User: The target is a PadR N-terminal domain-containing transcription regulator from Lachnospiraceae: MKKAVIEMLILKLLSESDMYGYQITQEFKKRSNQQFTVLEGSMYPILYRLADMGCISFYEKKTGVRKTRVYYHIEKLGSERLEEMKEEFYHAVEVAGFLLESKEGECIGEPGAKLGGI

The starting design is a 91-residue minibinder: QDVDDLDEAVLFRARKIAFGKINRDNFNDPNATLEFDVDVTDADGQTFTFRVIIFRDGDTIIIIIFLIDEDGDPIQVYFKKFDWDDDDDDQ

Modelled complex:
Amino acid sequence: MKKAVIEMLILKLLSESDMYGYQITQEFKKRSNQQFTVLEGSMYPILYRLADMGCISFYEKKTGVRKTRVYYHIEKLGSERLEEMKEEFYHAVEVAGFLLESKEGECIGEPGAKLGGI
Amino acid sequence: QDVDDLDEAVLFRARKIAFGKINRDNFNDPNATLEFDVDVTDADGQTFTFRVIIFRDGDTIIIIIFLIDEDGDPIQVYFKKFDWDDDDDDQ
């Protein structure tokens, strides 16, 4: 799966709650019924980039008697980017779906272009 | 093993192994990523498993090292950010 899609899905999970890195990977597995996995080595570069862009932030939190974890938090800019990425993704799916099934002479947005009276 | 049992000498050995992977063969691609586990055994015979993630973002190298605790959870124990062109070819 392309990095741009993974980035969008990370922002989506963080829009619901703050999560630590390993938790994000487990949520992908759980919600996809094990059909989607993201390696930590693929995820952390994306988290770093999102943090550098200001789309997310991170903080340390004690989550048990002896455990400290790094949690990620979506910022307003990240929420705006998520909505843009979702719109772009669904539009790309619509266009690709049309092109995969279209025939010569068809144009998106002009359904049933009549090949009138030859 | 628990993060509270982690000796600095054990972490230092894991860091040494991680930095040894930073070379031109592994990171000539400005988007390269390397992930691997490292087992380090202390003087008392206790083995600590670390997960090392190293990635390049343009001219920057990032190292993150996690200790895999007794529950299998990766706990971040080391983070370093530095310049690729200046730092990783120190001969």

How does it sit on the target?

Reply: All structures and binding changes here are computed predictions, not measurements. The binder lays its sheet across a target helix, with Ile53, Phe55, Ile62, Ile64 and Phe66 covering the target's Tyr44, Pro45 and Tyr48. Nearby, binder aspartates pair with the target's basic Arg66, Lys67 and Arg69. Each step makes substitutions in the best binder so far, the template.

User: Take Asp2 to Lys, Phe66 to Trp and Pro74 to Gln. Loop residue Asp2 has no stable contact, Phe66 meets target Tyr44, and Pro74 touches target Tyr22 while its backbone hydrogen-bonds to Arg69. Does this make a weaker binder?

Reply: Yes, it is predicted to be far weaker, so the template stays. Trp66 still meets target Tyr44. Gln74 keeps Tyr22 and hydrogen-bonds to target Glu40, but the backbone bond is lost. That loss or tryptophan's bulk may be responsible.

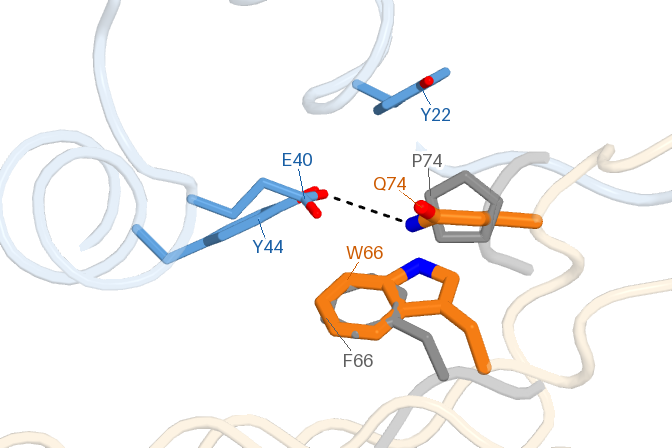
Pro74 to Gln and Phe66 to Trp, with old side chains gray, new ones orange, and target Tyr22, Glu40 and Tyr44 blue. Here and below, any dashes link polar atoms that lie close in one sampled model; a bond that most other predictions lack is treated as absent in the text.

User: What would you expect from Thr33 to Val, Ile64 to Met and Ile75 to Phe? These sit on strands 1, 3 and 4, touching target Gly41, Tyr44 and Lys67 respectively.

Reply: Stronger binding is expected, and this becomes the template. All three keep their partners, and Phe75 also reaches target Arg69. A ring can lie along the long carbon stems of lysine and arginine, which may help, though no substitution is isolated here.

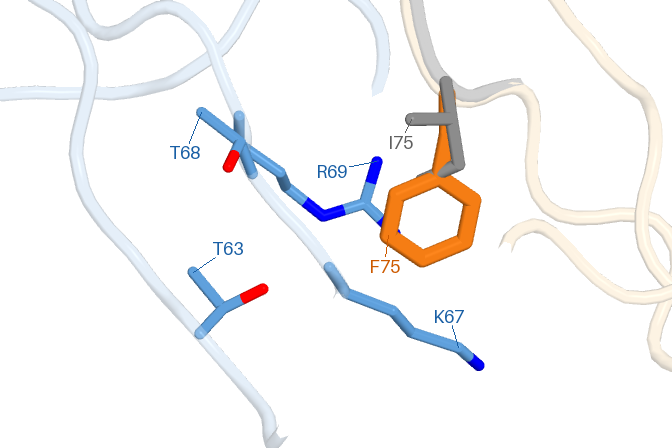
Ile75 to Phe beside target Lys67, Thr68 and Arg69.

User: Phe55, on strand 2, spans target Tyr44, Pro45 and Tyr48, while Phe75 covers Lys67 and Arg69. Do Phe55 to Ile and Phe75 to Ile bring stronger binding than the template's?

Reply: No, modelled binding weakens greatly. Ile55 misses target Tyr48, and Ile75 keeps only Arg69. Binder Met64 and Phe79 pick up Tyr48, but apparently cannot make up for two broad rings.

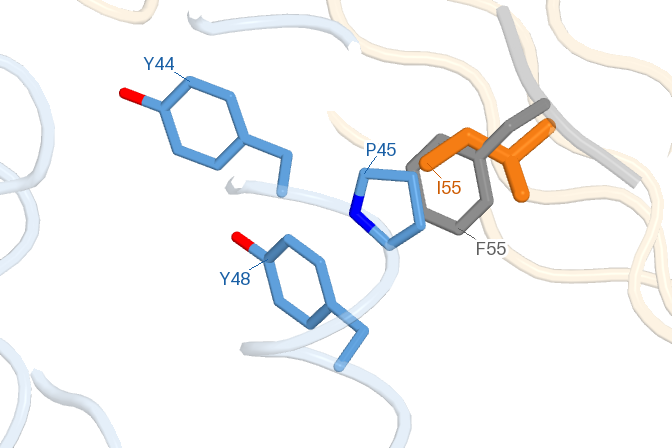
Phe55 to Ile with target Tyr44, Pro45 and Tyr48.

User: Consider Ile53 to Met, Phe55 to Pro and Phe66 to Arg. All three sheet residues touch target Tyr44, with Ile53 also against Glu40 and Gly41. Is it correct that this variant outperforms the template?

Reply: No, it is predicted to fall far short. No reliable bound arrangement emerges, so its contacts are unknown. Proline may disrupt the strand, and arginine may put a charge into a hydrophobic patch.

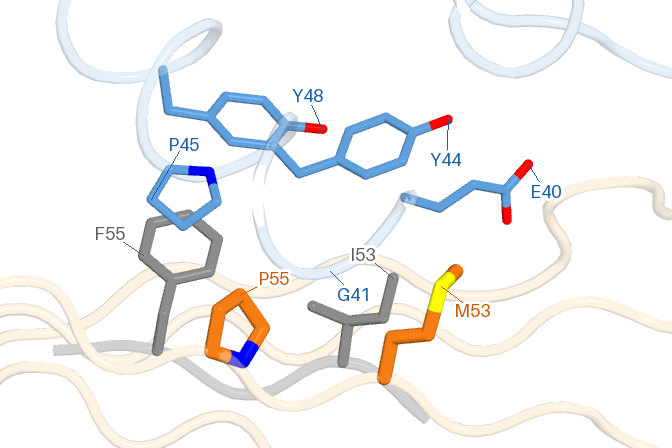
Ile53 to Met and Phe55 to Pro with target Glu40, Gly41, Tyr44, Pro45 and Tyr48.

User: Glu35, on strand 1, hydrogen-bonds to the backbone of target Gly41, close to Glu40. Binder Leu67, on strand 3, has no lasting contact. Can Glu35 to Gln with Leu67 to Ala be regarded as beneficial?

Reply: Yes, predicted binding improves, and both enter the template. Gln35 keeps the hydrogen bond without a negative charge, plausibly relieving repulsion from target Glu40, although Ala67 may contribute. Binder Val3 and Asp4 also gain contacts along the target's Gly64 to Arg66 loop, while Pro74 loses its backbone bond.

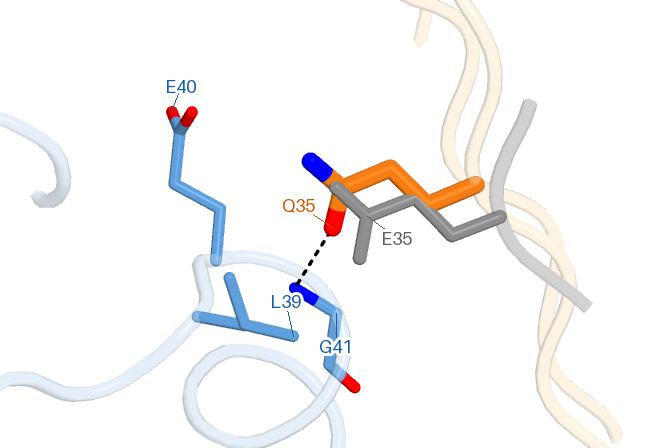
Glu35 to Gln near target Leu39, Glu40 and Gly41.

User: Are Ile22 to Val, Thr60 to Ile and Asp73 to Glu bad news for binding? Loop residue Ile22 has no regular partner, Thr60 grazes target Tyr48, and Asp73, on strand 4, forms a salt bridge with target Arg69.

Reply: Neither good nor bad, by the prediction, so the template stays. Val22 and Ile60 behave like their predecessors. Glu73 adds contact with target Tyr22 and keeps the bridge, suggesting that either acid serves.

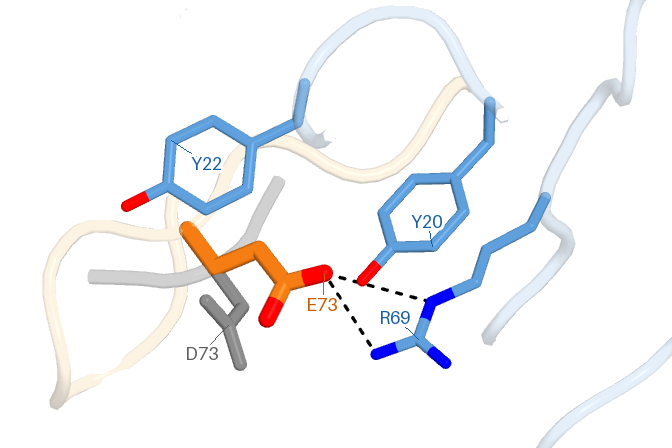
Asp73 to Glu with target Tyr20, Tyr22 and Arg69.

User: Glu8, in the binder's first helix, pairs with target Arg66, and loop residue Asp88 has no consistent contact. Do Glu8 to Asp and Asp88 to Asn weaken binding?

Reply: No, computed binding is about unchanged, and neither is kept. The shorter Asp8 still forms the salt bridge, probably because arginine's flexible side chain can adjust.

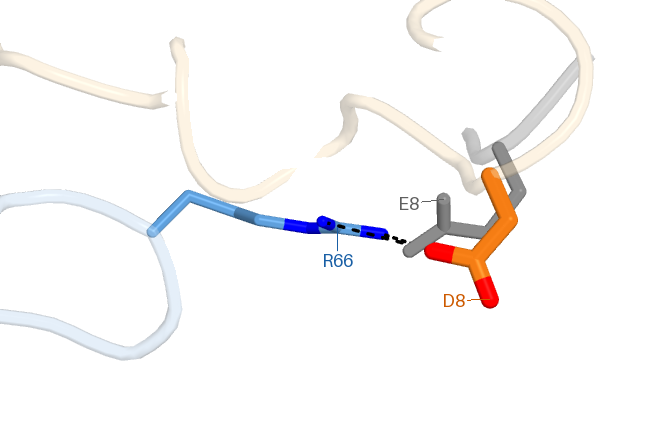
Glu8 to Asp beside target Arg66.

User: What would you expect Ile62 to Val and Asp83 to Pro to do, if anything? Ile62, on strand 3, rests against target Tyr48, while Asp83, on strand 4, lacks a stable partner.

Reply: Probably nothing: predicted binding is similar, and the template stands. Val62 still reaches Tyr48, so the extra carbon seems dispensable, and Pro83 stays out of the interface.

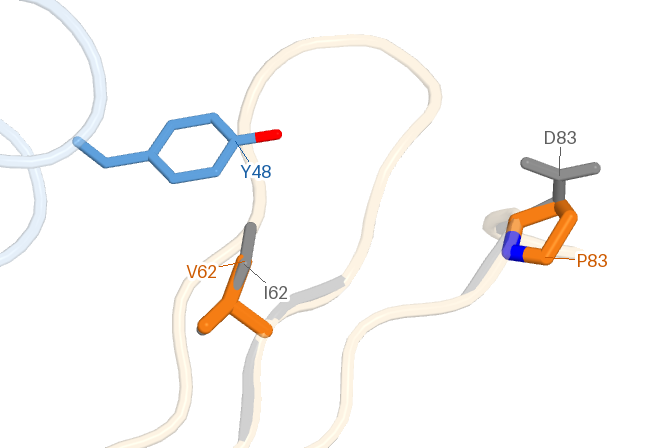
Ile62 to Val and Asp83 to Pro with target Tyr48.

User: Loop residue Leu6 leans on target Arg66, and Arg51, on strand 2, bridges to target Glu40. Do Leu6 to Glu and Arg51 to Pro bring stronger binding?

Reply: No, modelled binding weakens. Neither new residue holds a target contact, and the binder's N-terminal loop shifts its grip. The lost hydrophobic contact, the lost charge pair and a proline within a strand are all plausible causes.

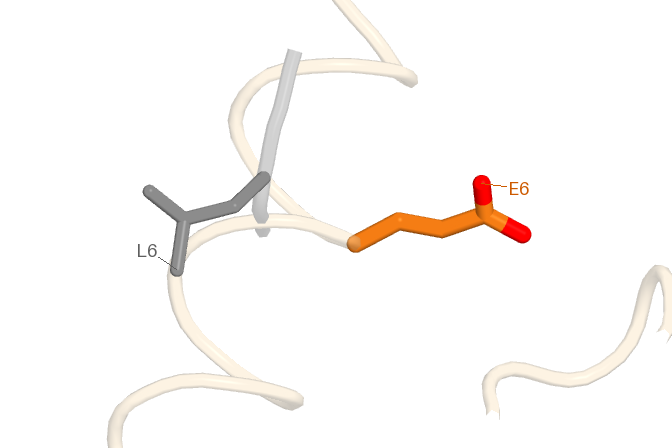
Leu6 to Glu, with the old binder laid onto the new pose and no target residue close enough to draw.

User: Val33 lies against target Gly41, and Gly72, on strand 4, just brushes target Tyr22. Does a variant with Val33 to Leu and Gly72 to Trp outperform the template?

Reply: No, it is predicted to underperform. Both positions touch what they did before, so the contacts do not explain it. Perhaps leucine crowds the target helix, or position 72 needs glycine's backbone freedom.

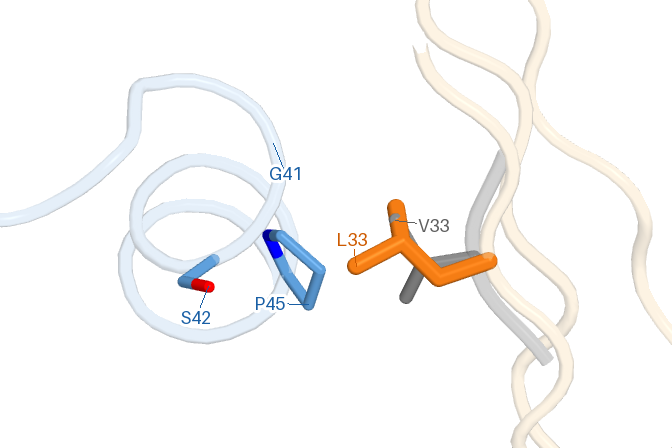
Val33 to Leu near target Gly41, Ser42 and Pro45.

User: Can Ile62 to Val, Met64 to Gln and Asp73 to Glu be considered beneficial? The present residues engage target Tyr48, Tyr44 and Arg69 respectively.

Reply: No, they are computed to be inconsequential and are not kept. All three contacts persist, and Glu73 again touches target Tyr22. Glutamine resembles methionine in length, which may let it cover Tyr44 similarly.

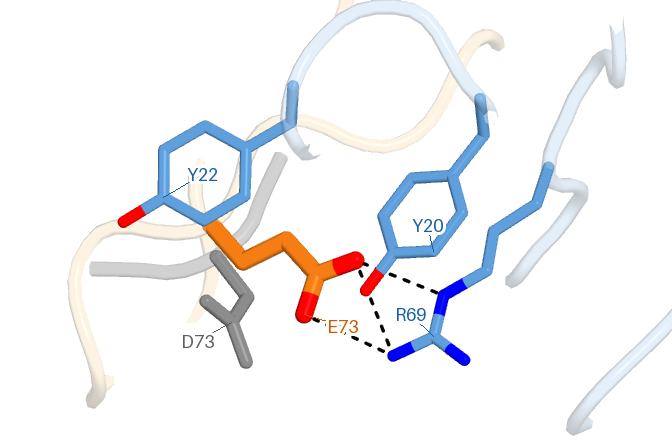
Asp73 to Glu alongside target Tyr20, Tyr22 and Arg69.

User: Are Asp7 to Pro, Glu8 to Ser and Asp57 to Leu bad news? Asp7 skims target Arg66 and Glu8 pairs with it. Asp57, on strand 2, touches target Tyr48 and bridges to Arg49.

Reply: Neither good nor bad for predicted binding, so the template holds. Pro7 still skims Arg66, Ser8 hydrogen-bonds to it, and Leu57 keeps Tyr48. The salt bridges go, perhaps offset by binder Met64 and Phe79 closing in on Tyr48.

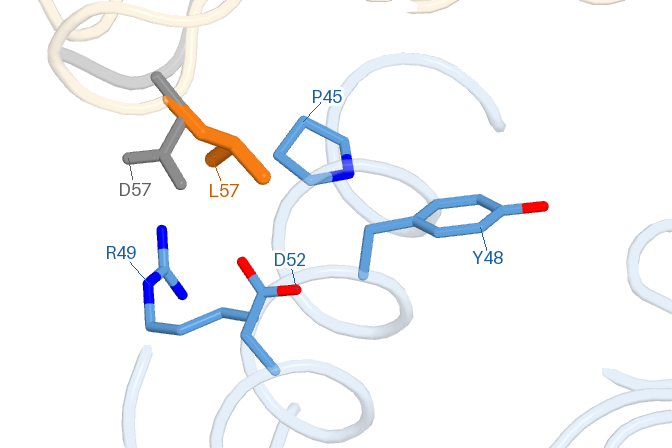
Asp57 to Leu with target Pro45, Tyr48, Arg49 and Asp52.

User: Phe75 covers target Lys67 and Arg69, and its neighbor Gln76 makes a backbone-to-backbone hydrogen bond with target Thr68. Do Phe75 to Val and Gln76 to Met make a weaker binder?

Reply: Yes, far weaker in the prediction. Val75 reaches only Lys67, and Met76 touches target Val70 but loses the backbone bond. The smaller side chain and lost pairing probably loosen this edge of the sheet.

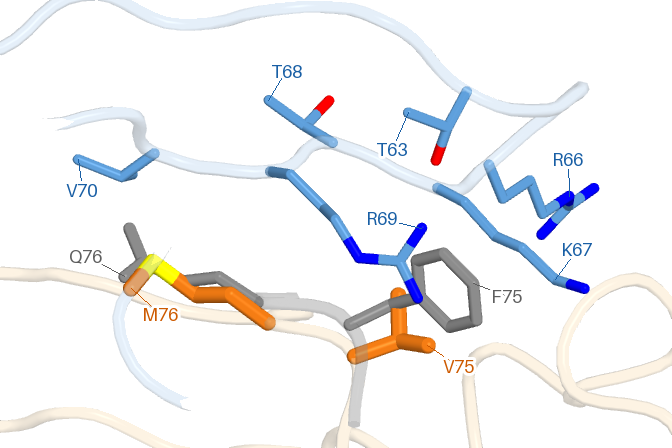
Phe75 to Val and Gln76 to Met with target Lys67, Thr68, Arg69 and Val70.

User: What would you expect from Phe55 to Leu, Ile62 to Trp and Phe75 to Tyr? Phe55 spans target Tyr44, Pro45 and Tyr48, Ile62 meets Tyr48, and Phe75 lies along Lys67 and Arg69.

Reply: Much weaker binding is expected. Tyr75 keeps both partners and adds a hydrogen bond to Arg69, and Trp62 still meets Tyr48, but Leu55 loses both target tyrosines. Removing that ring is the likeliest cause, though the two larger residues could also cost something.

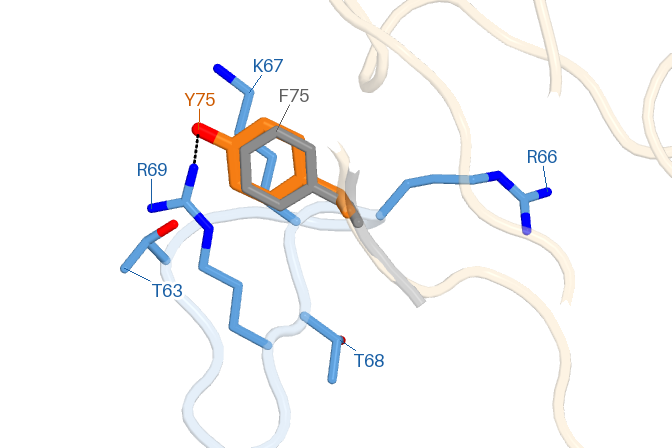
Phe75 to Tyr beside target Arg66, Lys67, Thr68 and Arg69.

User: Do Glu8 to Pro, Asn31 to Met and Asp57 to Leu bring stronger binding? Glu8 pairs with target Arg66, loop residue Asn31 has no firm contact, and Asp57 engages target Tyr48 and Arg49.

Reply: No, modelled binding roughly matches the template, which stays. Pro8 and Leu57 keep those partners through nonpolar contact, and Met31 grazes target Lys3. Again, added packing seems able to replace these salt bridges.

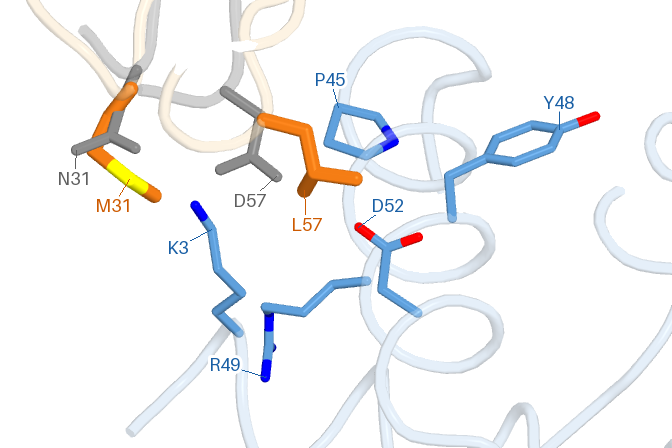
Asp57 to Leu and Asn31 to Met with target Lys3, Tyr48 and Arg49.

User: Asp7 and helix residue Leu11 lightly touch target Arg66, and Pro74 sits against target Tyr22. Is it correct that Asp7 to Trp, Leu11 to Tyr and Pro74 to Phe together outperform the template?

Reply: No, they are predicted to underperform. Trp7 settles against Arg66, Tyr11 has no stable contact, and Phe74 keeps Tyr22. Binder Asp2 and Val3 lose their holds on target Lys67 and Arg66, so a disturbed loop may be the cost, as may losing proline's rigidity.

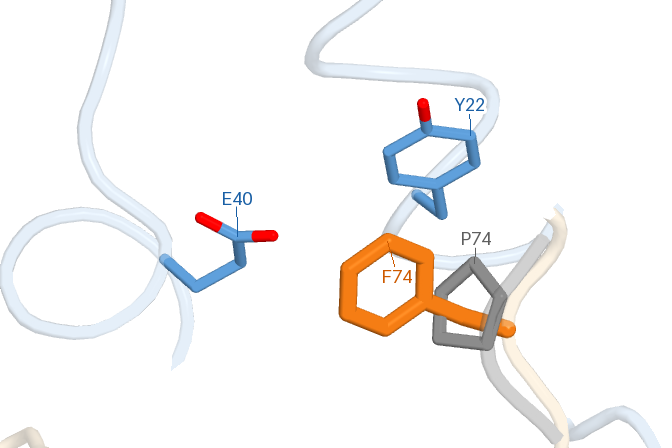
Pro74 to Phe near target Tyr22 and Glu40.

User: Which design is best overall?

Reply: The template carrying Thr33 to Val, Glu35 to Gln, Ile64 to Met, Leu67 to Ala and Ile75 to Phe, which is predicted to bind far better than the start. Its sequence is: QDVDDLDEAVLFRARKIAFGKINRDNFNDPNAVLQFDVDVTDADGQTFTFRVIIFRDGDTIIIMIFAIDEDGDPFQVYFKKFDWDDDDDDQ

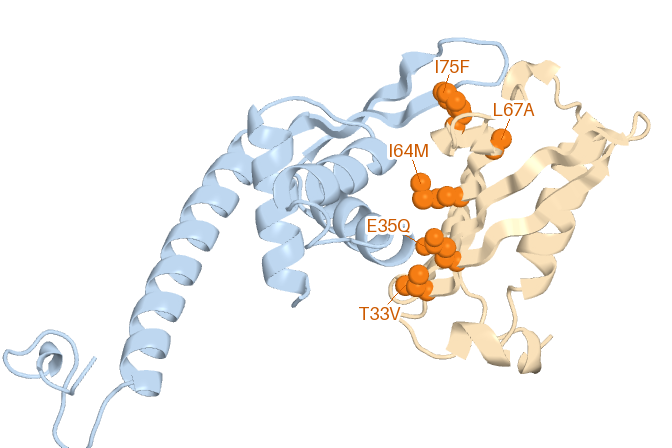
The whole final complex, with the target pale blue, the binder pale orange, and side chains that differ from the start as orange spheres.

User: What does this target want from a binder?

Reply: The predictions favor two aromatic anchors: Phe55 across target Tyr44, Pro45 and Tyr48, and Phe75 along target Lys67 and Arg69. Every step replacing either fares far worse, though always alongside other substitutions. Binder Ile53, Ile62, Met64 and Phe66 complete the cover over the tyrosines, with valine tolerated at 62 and glutamine at 64.

Near target Glu40, they favor a neutral hydrogen-bonding side chain at binder position 35 and a positive one at 51. Along the target's basic stretch, they favor either acid at 73, proline at 74, backbone pairing at 76 and a hydrophobic Leu6. The salt bridges from binder positions 8 and 57 appear replaceable.

The predictions argue against shrinking the anchors, putting proline at 51 or 55, placing an acid at 35, or adding bulk at 33 and 72 together.